# Tuning a minibinder against MraZ, swap by swap

The target is the cell division protein MraZ from Streptococcus, or possibly one domain of it. The site is a largely helical surface that mixes aromatic and aliphatic side chains with charged ones, and an 88-residue minibinder meets it with its second and third helices and a loop.

Target sequence: MTGFWEDMRERIIANQQAKLDDAAYNERLDNIGKAATALLEAGIDEERTKALLQKHWDLRPSEAQDFIDFVYKYVLKTKKEK

Starting binder: MIARVRSLLERLREASERIPPDELAMQFRVYRAAKMLRHILPYLIALANGLHHHFHDHISREDIELYADLVEWLIEKLDRKLSAMEAA

All structures and outcomes here are computed rather than measured, so any effect on binding is a prediction.

## p.Gln27Arg and p.Leu70Asp

In the starting binder, Gln27 rests on the target's Phe70, and Leu70 on its Ile12, Asn15 and Gln16. The candidate ranks higher and becomes the running best. Arg27 extends to target Tyr74, while Asp70 hydrogen-bonds to target Asn15 and forms a salt bridge with Lys19. A polar side chain plausibly suits those neighbors better than leucine, though either swap could be responsible.

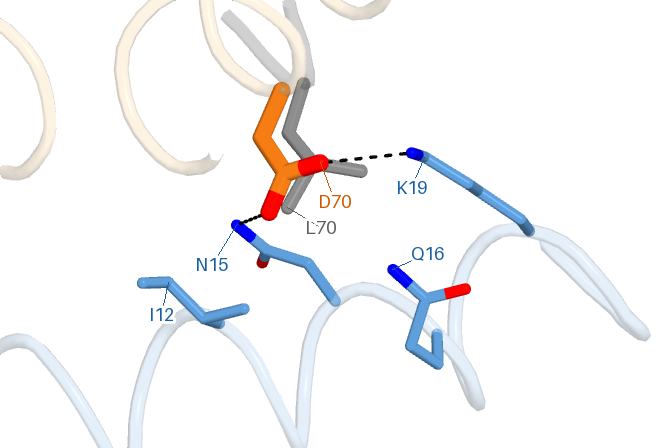
The p.Leu70Asp swap near Ile12, Asn15, Gln16 and Lys19, with the old side chain gray, the new one orange and target residues blue. The close-ups each come from a single predicted structure, whose polar contacts are dashed; the text counts only contacts that most of the models share.

## p.Arg29Tyr and p.Asp70Ser

Binder Arg29 pairs with the target's Asp22, hydrogen-bonds to Asn26 and lies against Tyr25 and Leu29; Asp70 holds target Asn15 and Lys19. This candidate ranks far lower. Tyr29 adds contact with target Ala18 and both hydrogen bonds survive, but neither new side chain is charged. Losing the salt bridges is the likely cost.

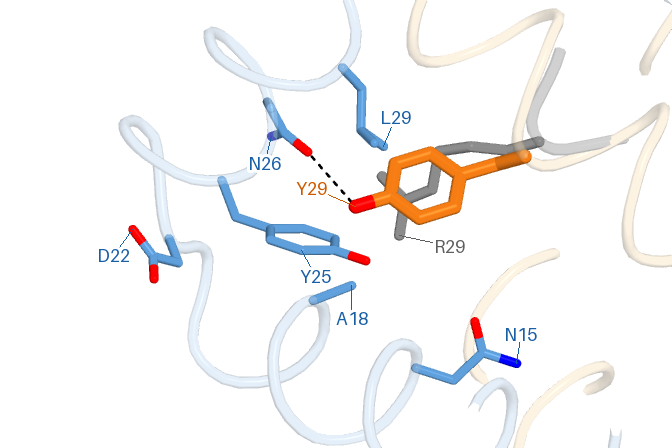
The p.Arg29Tyr swap beside target Ala18, Asp22, Tyr25, Asn26 and Leu29.

## p.Arg27Lys and p.Arg29Gln

Binder Arg27 covers the target's Phe70 and Tyr74, and Arg29 is again the partner of target Asp22. The pair ranks lower. Lys27 keeps both aromatic contacts, whereas Gln29 retains target Asn26 and Leu29 but loses Asp22 and Tyr25. Suspicion falls on position 29, where both replacements remove the positive charge.

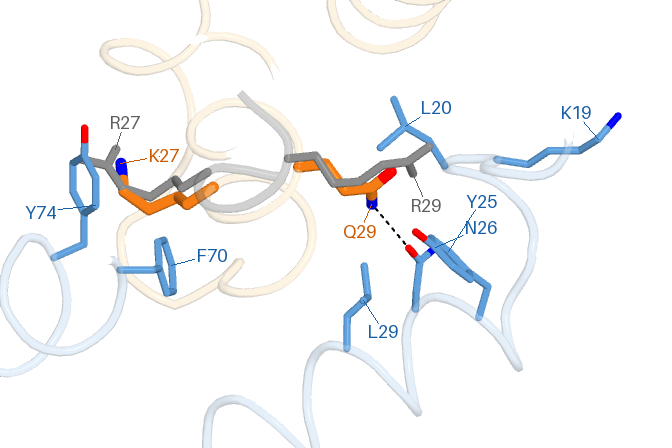
The p.Arg27Lys and p.Arg29Gln swaps, with target Tyr25, Asn26, Leu29, Phe70 and Tyr74.

## p.Tyr43Gln and p.Asp70Ser

Binder Tyr43 leans on the target's Trp5, while Asp70 engages its Asn15 and Lys19. The ranking holds about level, so the running best stays. Gln43 only grazes target Phe4 and Trp5, and Ser70 keeps Asn15 without the salt bridge. That bridge looks dispensable, which points to p.Arg29Tyr as the main cause of the earlier large drop.

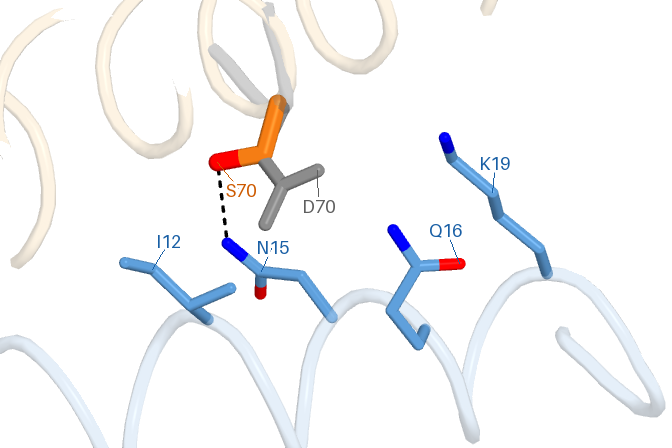
The p.Asp70Ser swap near target Ile12, Asn15, Gln16 and Lys19.

## p.Ile64Leu and p.Asp70Asn

Binder Ile64 just brushes the target's Met8, and Asp70 bonds to its Asn15 and Lys19. The candidate ranks about the same and is set aside. Leu64 settles against Met8, and Asn70 preserves the Asn15 hydrogen bond. Again, a small polar residue seems sufficient at position 70.

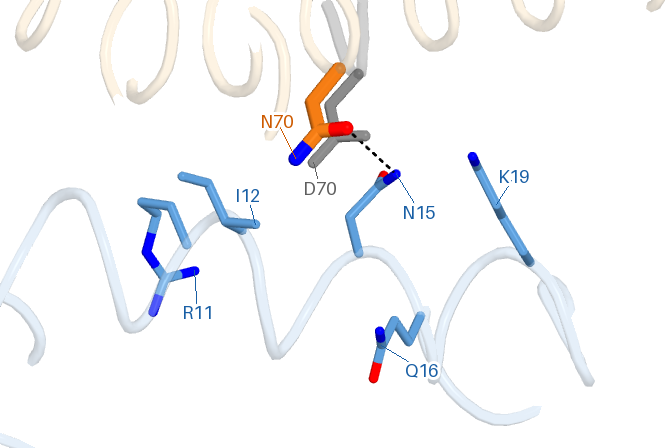
The p.Asp70Asn swap with target Arg11, Ile12, Asn15, Gln16 and Lys19.

## p.His39Tyr and p.Ile59Leu

Binder His39 touches the target's Phe4, and Ile59, in the loop, sits on its Trp5 and Met8. Together the swaps rank lower. Tyr39 gains target Met8 and Leu59 gains Arg9 and Ile12, but binder Met36 and Ile40 lose Phe4, and Tyr67 loses Met8. The new shapes may disturb the packing around them.

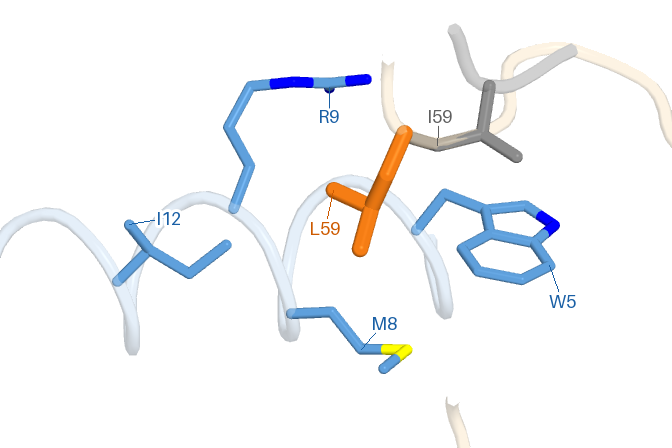
The p.Ile59Leu swap among target Trp5, Met8, Arg9 and Ile12.

## p.Ile59Trp and p.Tyr67Met

Alongside Ile59 on the target's Trp5 and Met8, binder Tyr67 spans its Met8, Arg11 and Ile12. The result ranks lower. Trp59 reaches Ile12, but Met67 keeps only Met8, and binder Met36 and Ile40 again leave target Phe4. Extra bulk in the loop apparently cannot replace the broad tyrosine ring, and may itself interfere.

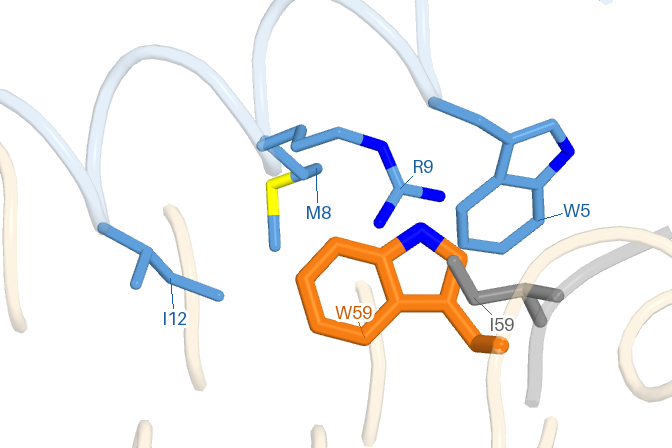
The p.Ile59Trp swap facing target Trp5, Met8, Arg9 and Ile12.

## p.Arg27His and p.Ile45Glu

Binder Arg27 lies across the target's Phe70 and Tyr74; Ile45 has no consistent target contact. The ranking barely moves, and neither swap is kept. His27 touches Phe70 alone and Glu45 finds no steady partner, suggesting that position 27 can do without Tyr74.

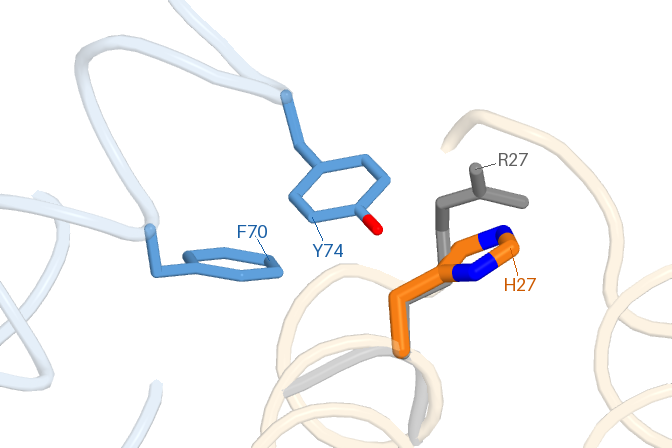
The p.Arg27His swap beside target Phe70 and Tyr74.

## p.Tyr31Ser and p.Tyr67Leu

Binder Tyr31 meets the target's Phe70 and Tyr74, while Tyr67 covers its Met8, Arg11 and Ile12. This candidate ranks far lower. Its placement on the target is too uncertain for new contacts to be read. Removing large rings from both helices probably takes away too much packing, but the blame cannot be divided.

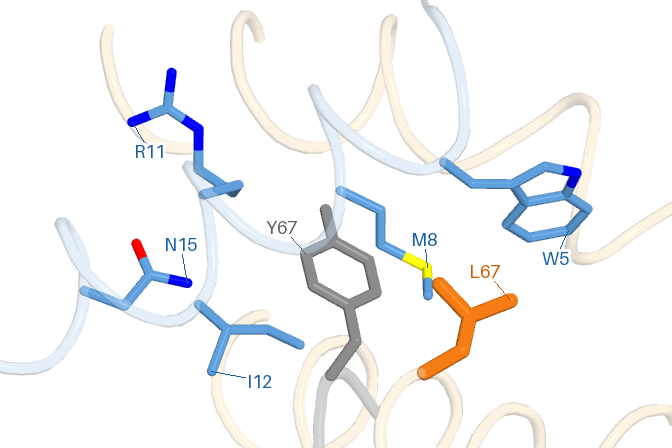
The p.Tyr67Leu swap laid onto the earlier design's pose, near target Trp5, Met8, Arg11, Ile12 and Asn15.

## p.Leu66Gln and p.Lys77Arg

Binder Leu66 hardly reaches the target's Ile12, and Lys77 rests against its Asp22. The candidate ranks higher and takes over as the running best. Gln66 now lies against Ile12, as does binder Asp63, and Arg77 forms a salt bridge with Asp22. Arginine's broad charged tip may hold that carboxylate more steadily, though both swaps could contribute.

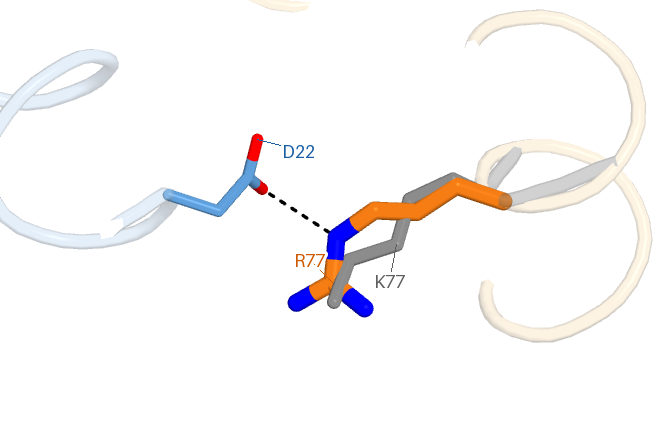
The p.Lys77Arg swap next to target Asp22.

## p.Tyr67Phe and p.Lys81Leu

Binder Tyr67 contacts the target's Met8, Arg11 and Ile12, and Lys81 makes another salt bridge to its Asp22. These swaps rank lower. The binder shifts: Phe67 trades target Arg11 for Trp5, Leu81 meets Gln17 and Leu20, and binder Arg29 loses Asp22. The missing hydroxyl, the missing charge or both may have helped fix the pose.

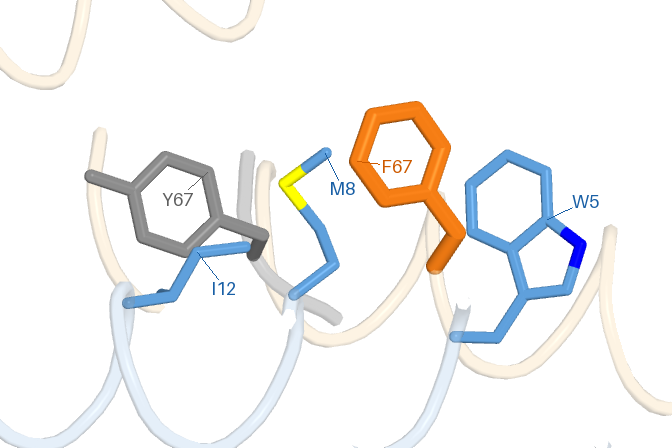
The p.Tyr67Phe swap with the old binder laid onto the new pose, beside target Trp5, Met8 and Ile12.

## p.Leu24Phe and p.Asp63Glu

Binder Leu24 touches the target's Phe70, while Asp63 pairs with its Arg9 and contacts Ile12. The candidate ranks higher, making it the running best. Phe24 nestles among target Leu29, Gly33, Phe67, Phe70 and Val75, and Glu63 lies along Arg9, keeping the salt bridge. The ring likely fills a hydrophobic hollow better than leucine, though the longer acid may also help.

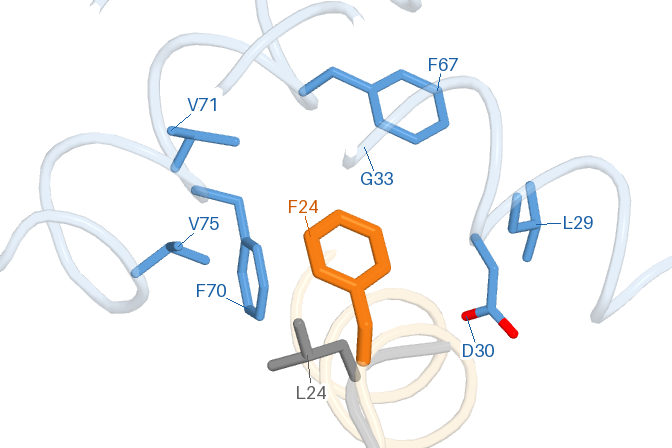
The p.Leu24Phe swap amid target Leu29, Gly33, Phe67, Phe70 and Val75.

## p.Tyr31Leu and p.Asp70Gln

Binder Tyr31 sits on the target's Phe70 and Tyr74, and Asp70 on its Asn15 and Lys19. Down goes the ranking. Leu31 keeps both aromatic partners; Gln70 hydrogen-bonds to Asn15 and the target's Ile12 backbone but drops Lys19. Binder Lys35 also loses its salt bridge to target Asp69. Since serine and asparagine cope without Lys19, the lost ring or glutamine's extra length is the likelier cause.

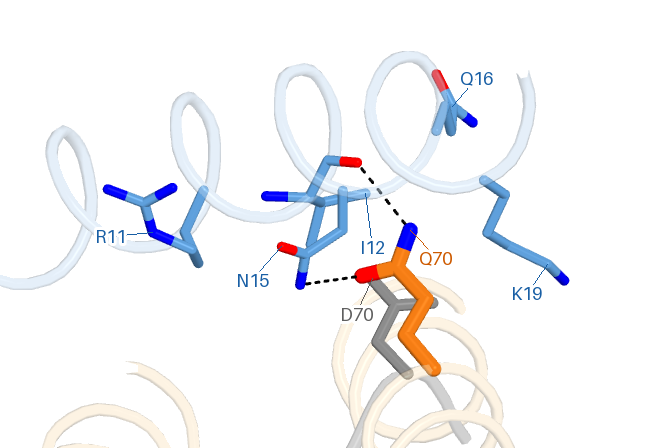
The p.Asp70Gln swap near target Arg11, Ile12, Asn15, Gln16 and Lys19.

## p.Glu63Asp and p.Ile64Val

Binder Glu63 runs along the target's Arg9, and Ile64 skims its Met8. Shortening both gives a candidate that ranks lower. Asp63 keeps the salt bridge but packs against target Ile12 instead, and Val64 still only skims Met8. Binder Ile40 loses target Trp5 and Ile59 loses Met8, so this patch may have loosened.

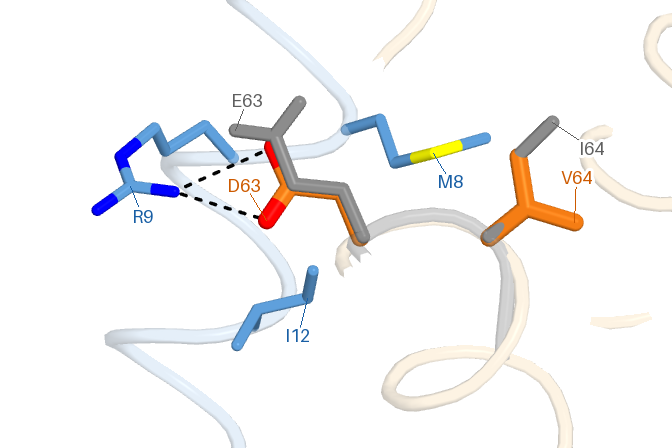
The p.Glu63Asp and p.Ile64Val swaps, with target Met8, Arg9 and Ile12.

## p.His39Met and p.Ile59Phe

Binder His39 contacts the target's Phe4, and Ile59 now touches its Trp5, Met8 and Arg9. This pair ranks lower. Met39 keeps Phe4, but Phe59 retains only Trp5, which binder Ile40 loses. Isoleucine's compact, branched shape may fit best, although every swap at 59 comes with a second change.

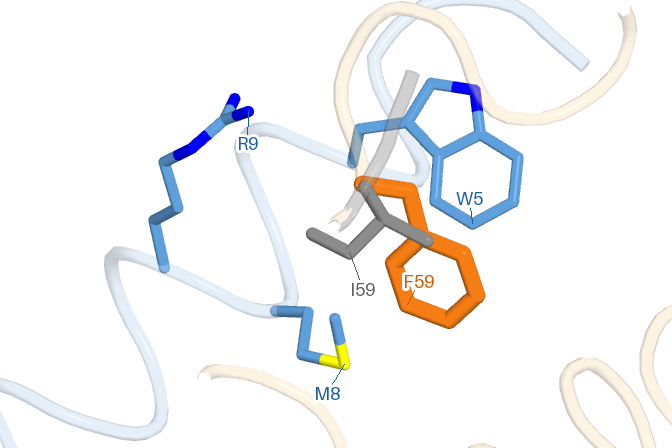
The p.Ile59Phe swap beside target Trp5, Met8 and Arg9.

## p.Arg27Lys and p.His58Tyr

Binder Arg27 rests on the target's Phe70, and His58 makes a backbone hydrogen bond with its Arg9. The ranking is essentially unchanged, so the running best stands. Lys27 keeps Phe70, while Tyr58 preserves the backbone bond and adds target Thr2. Both positions seem tolerant.

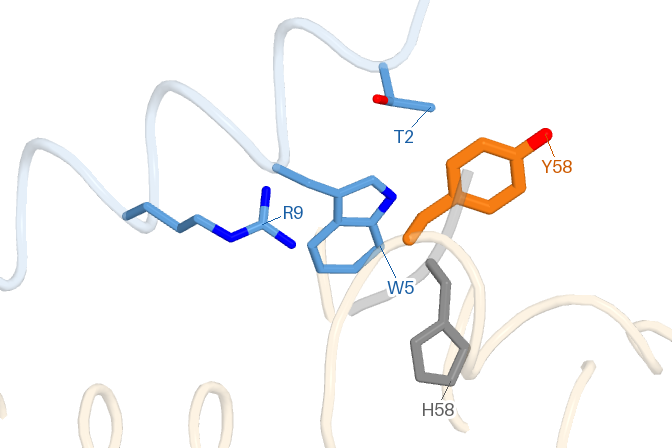
The p.His58Tyr swap near target Thr2, Trp5 and Arg9.

## The overall best design

The best design carries p.Leu24Phe, p.Gln27Arg, p.Asp63Glu, p.Leu66Gln, p.Leu70Asp and p.Lys77Arg. It ranks far higher than the start, with a confidently predicted interface.

Final binder: MIARVRSLLERLREASERIPPDEFAMRFRVYRAAKMLRHILPYLIALANGLHHHFHDHISREEIEQYADDVEWLIERLDRKLSAMEAA

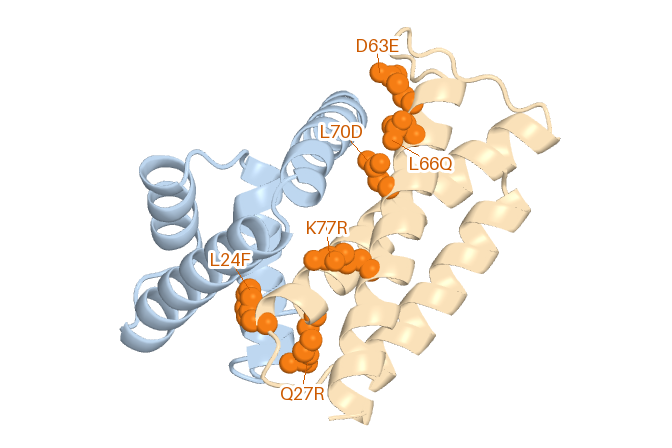
The whole final complex, with the target pale blue, the binder pale orange and side chains that differ from the start as orange spheres.

## What this target wants

The predictions favor aromatic rings at binder positions 24, 28 and 31, against the target patch around Leu29, Phe67, Phe70 and Tyr74. On the patch formed by target Phe4, Trp5, Met8 and Ile12, they favor keeping binder Ile59 and Tyr67, supported by His39 and the untested Met36 and Ile40.

Around these patches, they favor binder Arg29, Arg77 and Lys81 facing target Asp22, Glu63 facing target Arg9, and a small polar residue at 70 for target Asn15. Binder positions 27, 43, 45 and 58 appear more forgiving.

Because the swaps come in pairs, the warnings are inferences: avoid neutralizing binder Arg29 or Lys81, replacing Tyr31 or Tyr67, or reshaping Ile59. In these models, a swap that adds contacts can still come with a lower ranking when neighboring residues lose theirs.